# Designing a minibinder against a LysR family substrate-binding domain

The target is a LysR family substrate-binding domain-containing protein from an unclassified Neorhizobium.

Target sequence: AAMALAREAADGEAGELRLGFVSAALYRHLPRLLRRLRDELPGVRPYLFELSSNEQLAAISEGDLDIGFTHPPFGTGERLDILTFPDEKLIAVLPKDGGPDRVTLGELAARGLVLFPKEQGPATHARILDAFAAAGQEPQIVQEATRALTMLSLVSAGLGAALLPRSTQVLSFEGVRYASIADDRLPAFSLSAIARRRPRRAVIDKVWKVLAVVAAEATPGS

Starting binder: MDIKIVAFKYKGKIRELIVYFGDKFNEKMLKEVNEIAEKAKNEKELRKLLNKFFDKHGLYFVLR

Computed backbone of the complex, before any changes:
Amino acid sequence: AAMALAREAADGEAGELRLGFVSAALYRHLPRLLRRLRDELPGVRPYLFELSSNEQLAAISEGDLDIGFTHPPFGTGERLDILTFPDEKLIAVLPKDGGPDRVTLGELAARGLVLFPKEQGPATHARILDAFAAAGQEPQIVQEATRALTMLSLVSAGLGAALLPRSTQVLSFEGVRYASIADDRLPAFSLSAIARRRPRRAVIDKVWKVLAVVAAEATPGS
Amino acid sequence: MDIKIVAFKYKGKIRELIVYFGDKFNEKMLKEVNEIAEKAKNEKELRKLLNKFFDKHGLYFVLR
Repeated sequence: AAMALAREAADGEAGELRLGFVSAALYRHLPRLLRRLRDELPGVRPYLFELSSNEQLAAISEGDLDIGFTHPPFGTGERLDILTFPDEKLIAVLPKDGGPDRVTLGELAARGLVLFPKEQGPATHARILDAFAAAGQEPQIVQEATRALTMLSLVSAGLGAALLPRSTQVLSFEGVRYASIADDRLPAFSLSAIARRRPRRAVIDKVWKVLAVVAAEATPGS
Repeated sequence: MDIKIVAFKYKGKIRELIVYFGDKFNEKMLKEVNEIAEKAKNEKELRKLLNKFFDKHGLYFVLR
């Protein structure tokens, strides 16, 4: 359904760019690309589609999507150009209660977790719970939520603590604080930009060069 | 880059709109989004009209 709408919304004109993404791209890599496109390639008109990784891979293979922001595995690596961003760590979101800006897994478990549902990311979900178990903790998942703003709202209301990608910190929300997590066992996760290999429309090559700069700027120490 | 998240009602459901360069997105534009939502007959038309609206204003968006 989403890909049918994408196909109908963009006519394939030379300046049109069909971008797929997963939610992990929303708050850092996608906006950084969009800013550069506005500034450096103002003739490019991006159309943005939130698609699962599998939907993006299928759409790229079929020529219905130009660039995807997605998680590995890619399954068809020999037919794709891939730019992988540095791994992103999780950060804790807690009520604004004057507590420290660094917390343990035990402290998070004691509050209970607001967490994404298992179906949204089974492997990452399992790795999170495994990290708690390795620390001797079995946190209660007090609420499931799929969107960052919903999680921030629930945390501000005192339901528990949330785990979100570090890039989510760009969202200011009354009643929460962010804290780093004093434990290396939580998963970091990878995000990549993917496109069909050349030859392809010239606009895709131009955008890919810009995207390579965005990826290089994301390297730690930048 | 300012990111603004706004809500609007479409066919009885609350929809989330993420607007990049959100400083430029104002109350008049939100009113126009609501008018588009009242006019659009289905998801396809909603997305098409929003694409035209945001393209005209030089803004990028995600509709969730």

All structures and effects described here are computed predictions, and no experiment has confirmed them.

## Step 1: D55R

Problem: Binder D55, in helix 2, only grazes target R45. What does reversing its charge with D55R do?

Solution: The modelled interface improves, and D55R is kept. The arginine lies against target R45 and Y47 and hydrogen-bonds to Y47. Its longer reach seems to outweigh the like charge of R45.

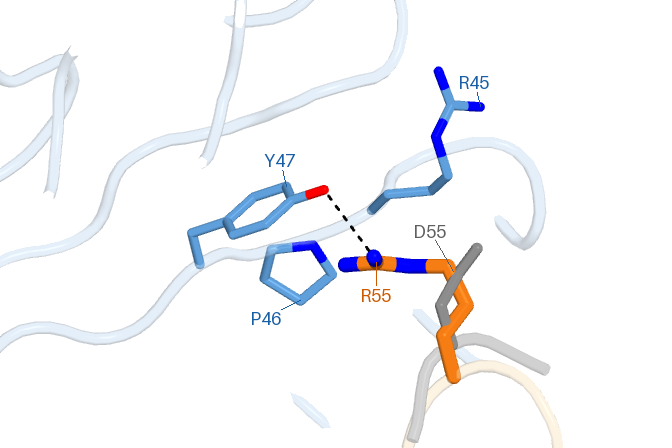
D55R beside target R45, P46 and Y47, with the old side chain gray, the new one orange and target residues blue. In every panel, a dashed line is a polar contact in that particular model; only those that persist from model to model count as bonds in the text.

## Step 2: F8I

Problem: Binder F8, in strand 1, has no stable contact with the target. Does F8I matter?

Solution: Predicted binding is improved, so F8I is carried forward. Isoleucine makes no stable contact either, leaving the gain unexplained by the interface. Its branched side chain may suit the binder's strand.

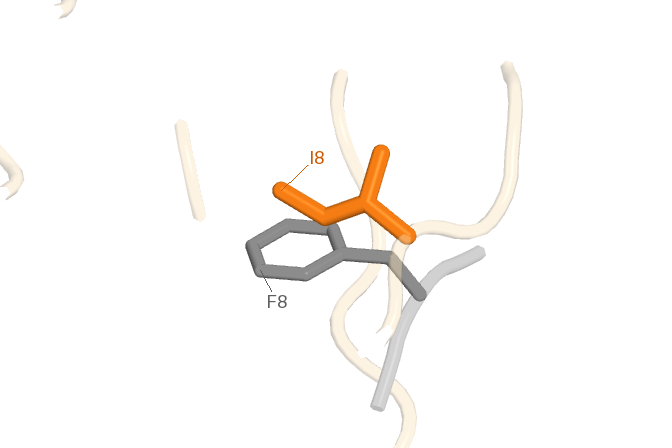
F8I, with no target residue near enough to be drawn.

## Step 3: Y20F

Problem: Binder Y20, in strand 2, hydrogen-bonds to the backbone of target L26 and rests against L30, P31 and L34. What happens when Y20F removes its hydroxyl?

Solution: The modelled interface deteriorates sharply. Phenylalanine keeps those nonpolar contacts and adds target L26 and L48, but loses the hydrogen bond. Binder M1 and I5 also lose contacts, suggesting that the hydroxyl helps position the binder.

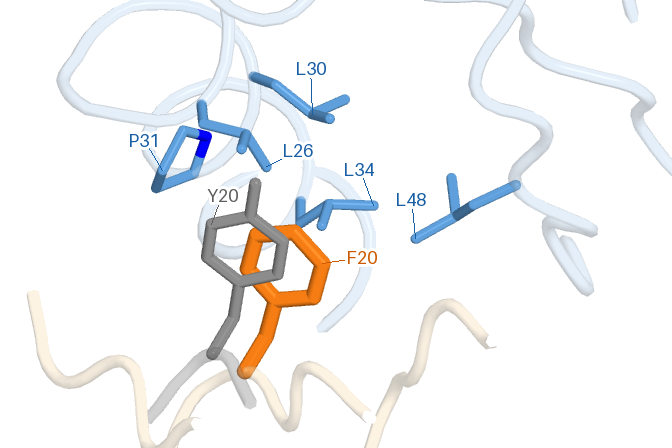
Y20F among target L26, L30, P31, L34 and L48.

## Step 4: R64T

Problem: R64, the binder's last residue, forms a salt bridge with target E50, makes a backbone hydrogen bond to R147 and leans on both and on L26. How does R64T fare?

Solution: It is predicted to diminish binding greatly. Threonine only skims target E50 and R147, and binder I5 loses target Y27. A short, neutral side chain probably cannot span this site or pair with its acid.

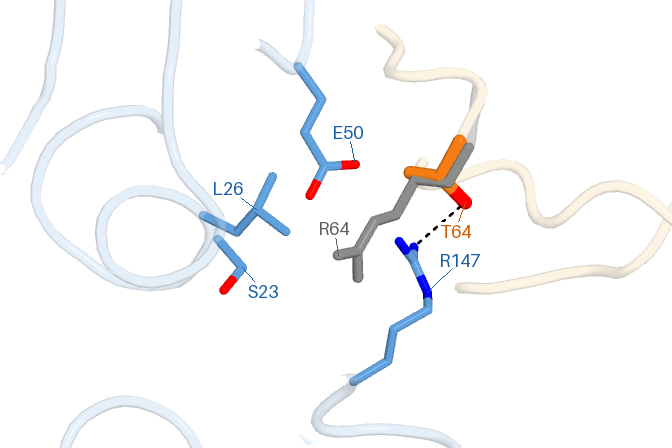
R64T near target S23, L26, E50 and R147.

## Step 5: R64K

Problem: R64K keeps the positive charge that binder R64 offers target E50. What is the effect?

Solution: Predicted binding is reduced, though less than with threonine. Lysine preserves the salt bridge but loses the backbone hydrogen bond to target R147 and the contact with L26. Elsewhere, binder R55 gains a hydrogen bond to the backbone of target P46, while binder I5 loses target Y27. Arginine's shape appears to matter alongside its charge.

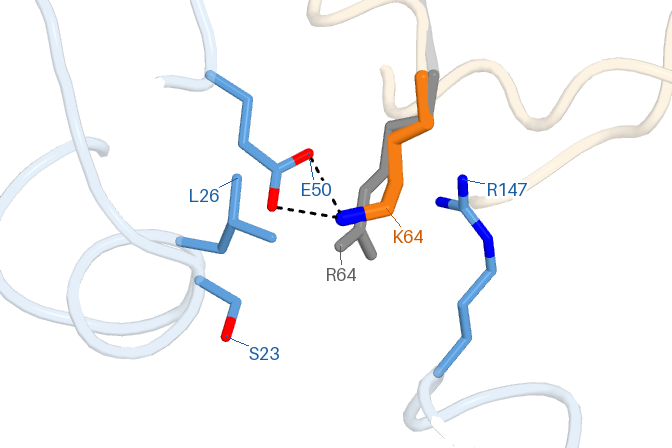
R64K near target S23, L26, E50 and R147.

## Step 6: E16W/F21M

Problem: Binder E16, in strand 2, brushes target R147 and L149, while binder F21, in a loop, lies against target L34, R35 and R38. What follows from E16W/F21M?

Solution: The modelled interface deteriorates severely, and the binder can no longer be placed reliably. Flexible methionine may replace the flat ring poorly, or tryptophan may be too bulky. The two effects cannot be separated.

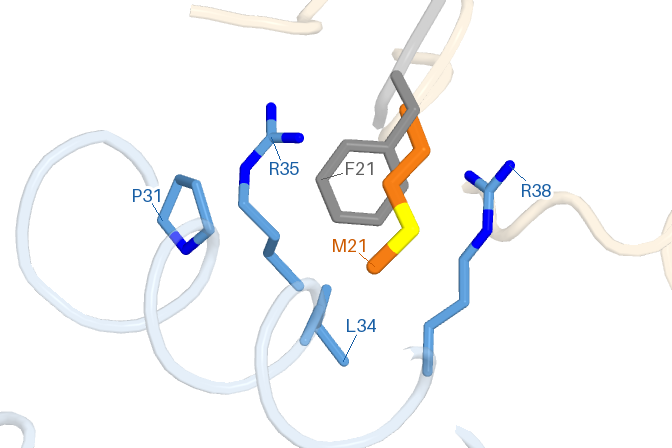
F21M beside target P31, L34, R35 and R38.

## Step 7: E16F/Y60F

Problem: Binder E16 lies at the edge of target R147 and L149, and binder Y60, in strand 3, contacts target L34, R38 and P46. How does E16F/Y60F compare with the best design so far?

Solution: Predicted binding is much reduced. Binder F16 meets target L149 and F60 keeps the tyrosine's partners, but binder R64 loses its backbone hydrogen bond and I5 loses target Y27. Either the new ring at 16 or the missing hydroxyl at 60 could be responsible.

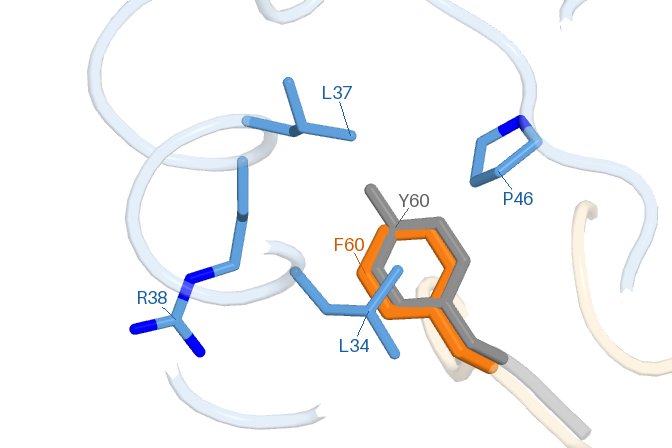
Y60F beside target L34, L37, R38 and P46.

## Step 8: I18V/V62A

Problem: Binder I18, in strand 2, touches target L26, and binder V62, in strand 3, touches target F21, L26 and L48. What does shrinking both with I18V/V62A do?

Solution: The pair is predicted to boost binding and joins the best design so far. V18 still meets target L26, while A62 retains only target F21. Binder Y20 loses target L30, but binder R47 gains a hydrogen bond to the backbone of target L48 and a contact with F49. Smaller side chains may let the binder settle differently, though neither substitution can be credited alone.

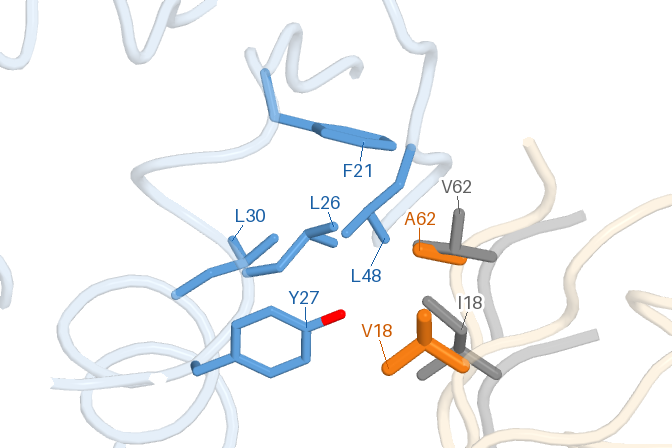
V62A and I18V with target F21, L26, Y27, L30 and L48.

## Step 9: E43R/F61L

Problem: Binder E43, in helix 2, rests on target L5, and binder F61, in strand 3, grazes target L48. What comes of E43R/F61L?

Solution: The modelled interface deteriorates. R43 finds no lasting partner, and L61 remains marginal. Binder M1 loses target R35, and binder R64 loses its backbone hydrogen bond and some contact with target E50. These distant losses suggest a shift that either substitution could cause.

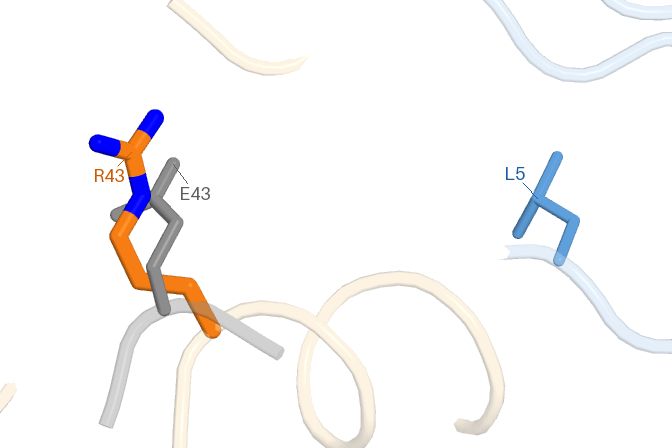
E43R near target L5.

## Step 10: Y20H

Problem: Binder Y20 now sits against target L26, P31 and L34, still hydrogen-bonded to the L26 backbone. How does another polar ring, Y20H, perform?

Solution: Predicted binding is drastically reduced, with no dependable placement of the binder. Histidine is probably too short for the hydrogen bond and too polar for these neighbors. Together with Y20F, this suggests that both tyrosine's ring and its hydroxyl count.

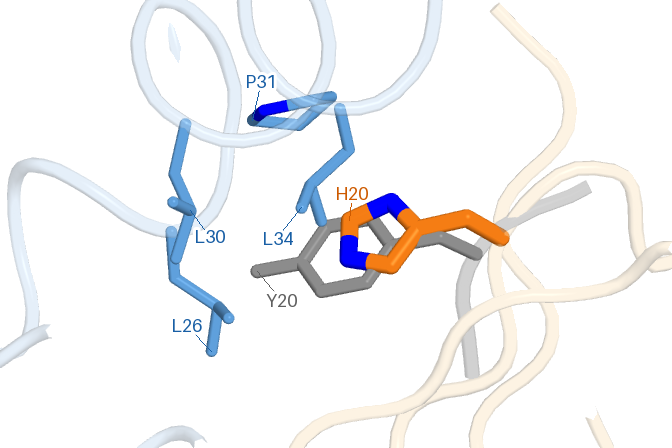
Y20H among target L26, L30, P31 and L34.

## Step 11: K13E/F21P

Problem: Binder K13, in strand 2, has no lasting target contact, while binder F21 covers target L34, R35 and R38. What is the result of K13E/F21P?

Solution: The modelled interface deteriorates badly, leaving the binder's position uncertain. Proline removes the aromatic surface and constrains the loop, which may be the cause. However, neither replacement of binder F21 is tested alone.

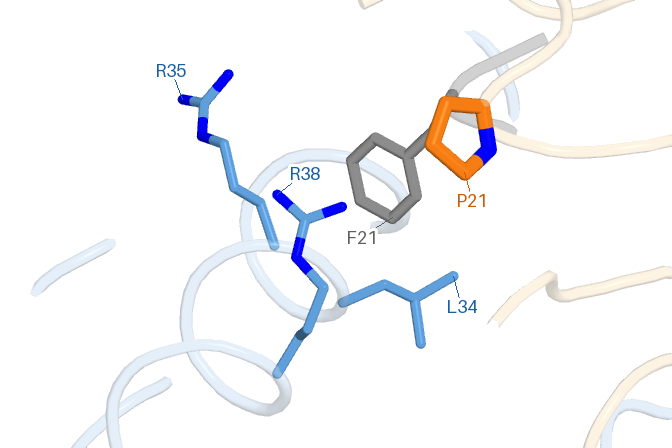
F21P beside target L34, R35 and R38.

## Step 12: R47W

Problem: Binder R47, in helix 2, hydrogen-bonds to the backbone of target L48 and touches F49. What does R47W change?

Solution: It is predicted to diminish binding. Tryptophan gives up both interactions and lies against target L5 instead. That contact apparently cannot replace arginine's bond to the target strand.

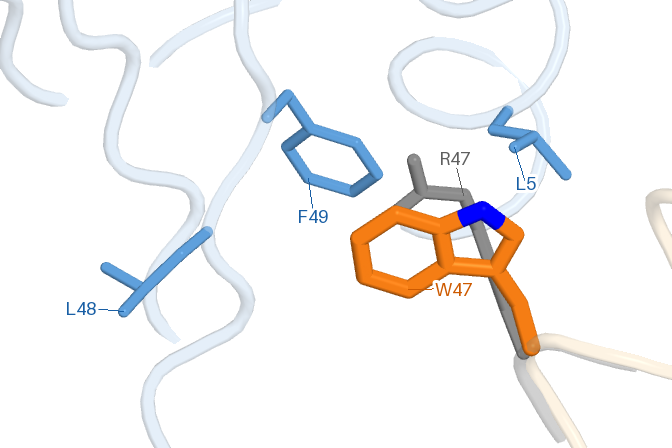
R47W near target L5, L48 and F49.

## Step 13: Y60H

Problem: Binder Y60 spans target L34, R38 and P46. What happens with the smaller ring of Y60H?

Solution: Predicted binding is reduced. Histidine keeps target L34 and P46 but no longer reaches R38, so ring size probably helps. Size may not be everything, since phenylalanine keeps all three contacts in step 7 and that pair still fares poorly.

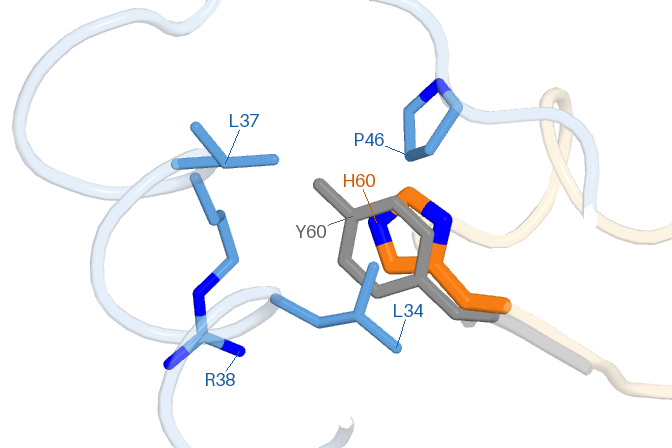
Y60H beside target L34, L37, R38 and P46.

## Step 14: K44E

Problem: Binder K44, in helix 2, lies against target E8. How does the charge reversal K44E play out?

Solution: Predicted binding is essentially unchanged, and the best design so far keeps K44. Glutamate still touches target E8 despite their like charges. The starting design's salt bridge here is already absent, which may explain the tolerance.

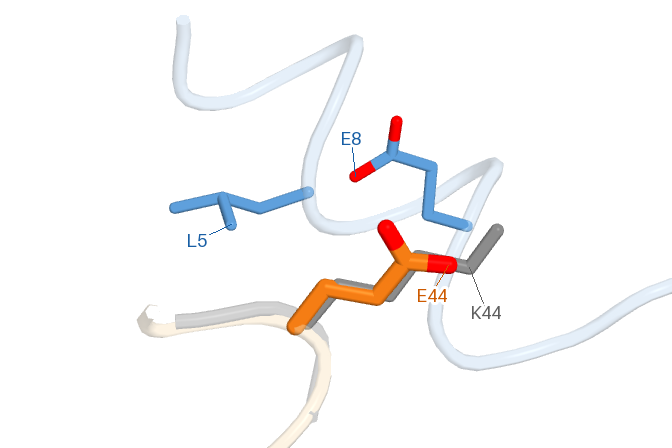
K44E near target L5 and E8.

## Step 15: V18F/L63N

Problem: Binder V18 touches target L26, while binder L63, in strand 3, has no stable target contact. What does V18F/L63N do?

Solution: The modelled interface deteriorates steeply, and no reliable arrangement of the complex emerges. Phenylalanine may crowd target L26, or asparagine may unsettle the binder's strand.

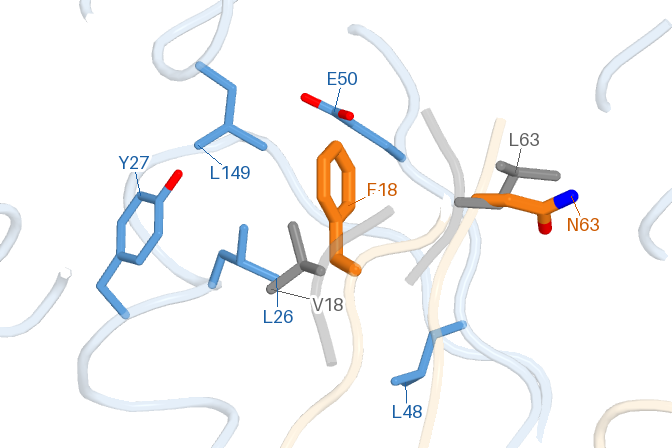
V18F and L63N with target L26, Y27, L48, E50 and L149.

## Step 16: I3M/A62G

Problem: Binder I3, in strand 1, contacts target Y27, P31 and L171, and binder A62 contacts target F21. How does I3M/A62G fare?

Solution: The pair is predicted to diminish binding heavily, and where the binder sits becomes unclear. Methionine may fit less snugly than isoleucine, while glycine removes the remaining methyl and could loosen the strand. Either might account for the loss.

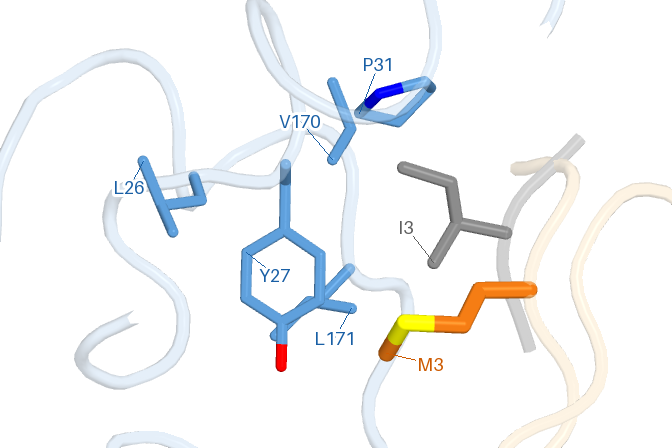
I3M near target L26, Y27, P31, V170 and L171.

## Step 17: R64F

Problem: Binder R64 touches target L26, pairs with E50 and makes a backbone hydrogen bond to R147. What is the effect of an aromatic ring, R64F?

Solution: Predicted binding is strongly reduced. Phenylalanine touches target F21, L26, E50 and R147 but forms neither polar link, and binder V18 loses target L26. Of the three replacements here, only lysine keeps the salt bridge and it costs least, suggesting that this charge pair is central.

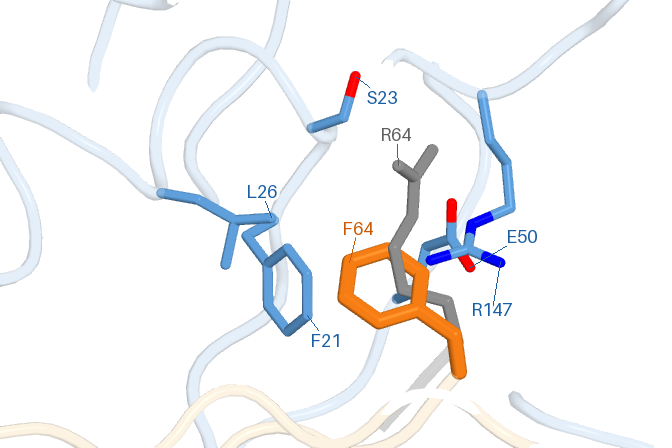
R64F among target F21, S23, L26, E50 and R147.

## The final design

The best design overall comes from step 8 and carries F8I/I18V/D55R/V62A. Its predicted binding is greatly improved over the start, and its interface is modelled with confidence.

Final binder: MDIKIVAIKYKGKIRELVVYFGDKFNEKMLKEVNEIAEKAKNEKELRKLLNKFFRKHGLYFALR

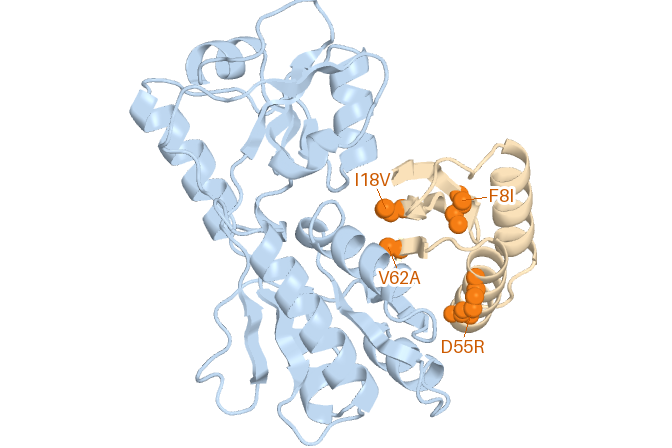
The whole final complex, with the target pale blue, the binder pale orange and side chains that differ from the start as orange spheres.

## What this target wants from a binder

The predictions favor nonpolar coverage of the target around L26, P31 and L34, held in place by specific polar links. The clearest preferences are for binder Y20, bonded to the backbone of target L26, and binder R64, paired with target E50 and bonded to R147. Along the target's strand, they favor arginine at binder 47 to reach the L48 backbone and at binder 55 beside R45.

Tyrosine is preferred at binder 60, against target L34, R38 and P46. The evidence for binder F21 on the same target helix, I3 against target Y27, P31 and L171, and the small V18 and A62 comes only from paired substitutions. Away from the interface, isoleucine is favored over phenylalanine at binder 8, while binder 44 tolerates either charge.

The predictions argue against trading the polar links at binder 20, 47 and 64 for nonpolar contact, and against histidine in place of either interface tyrosine. More tentatively, they disfavor bulky rings at binder 16 or 18, losing the ring at 21 and glycine at 62.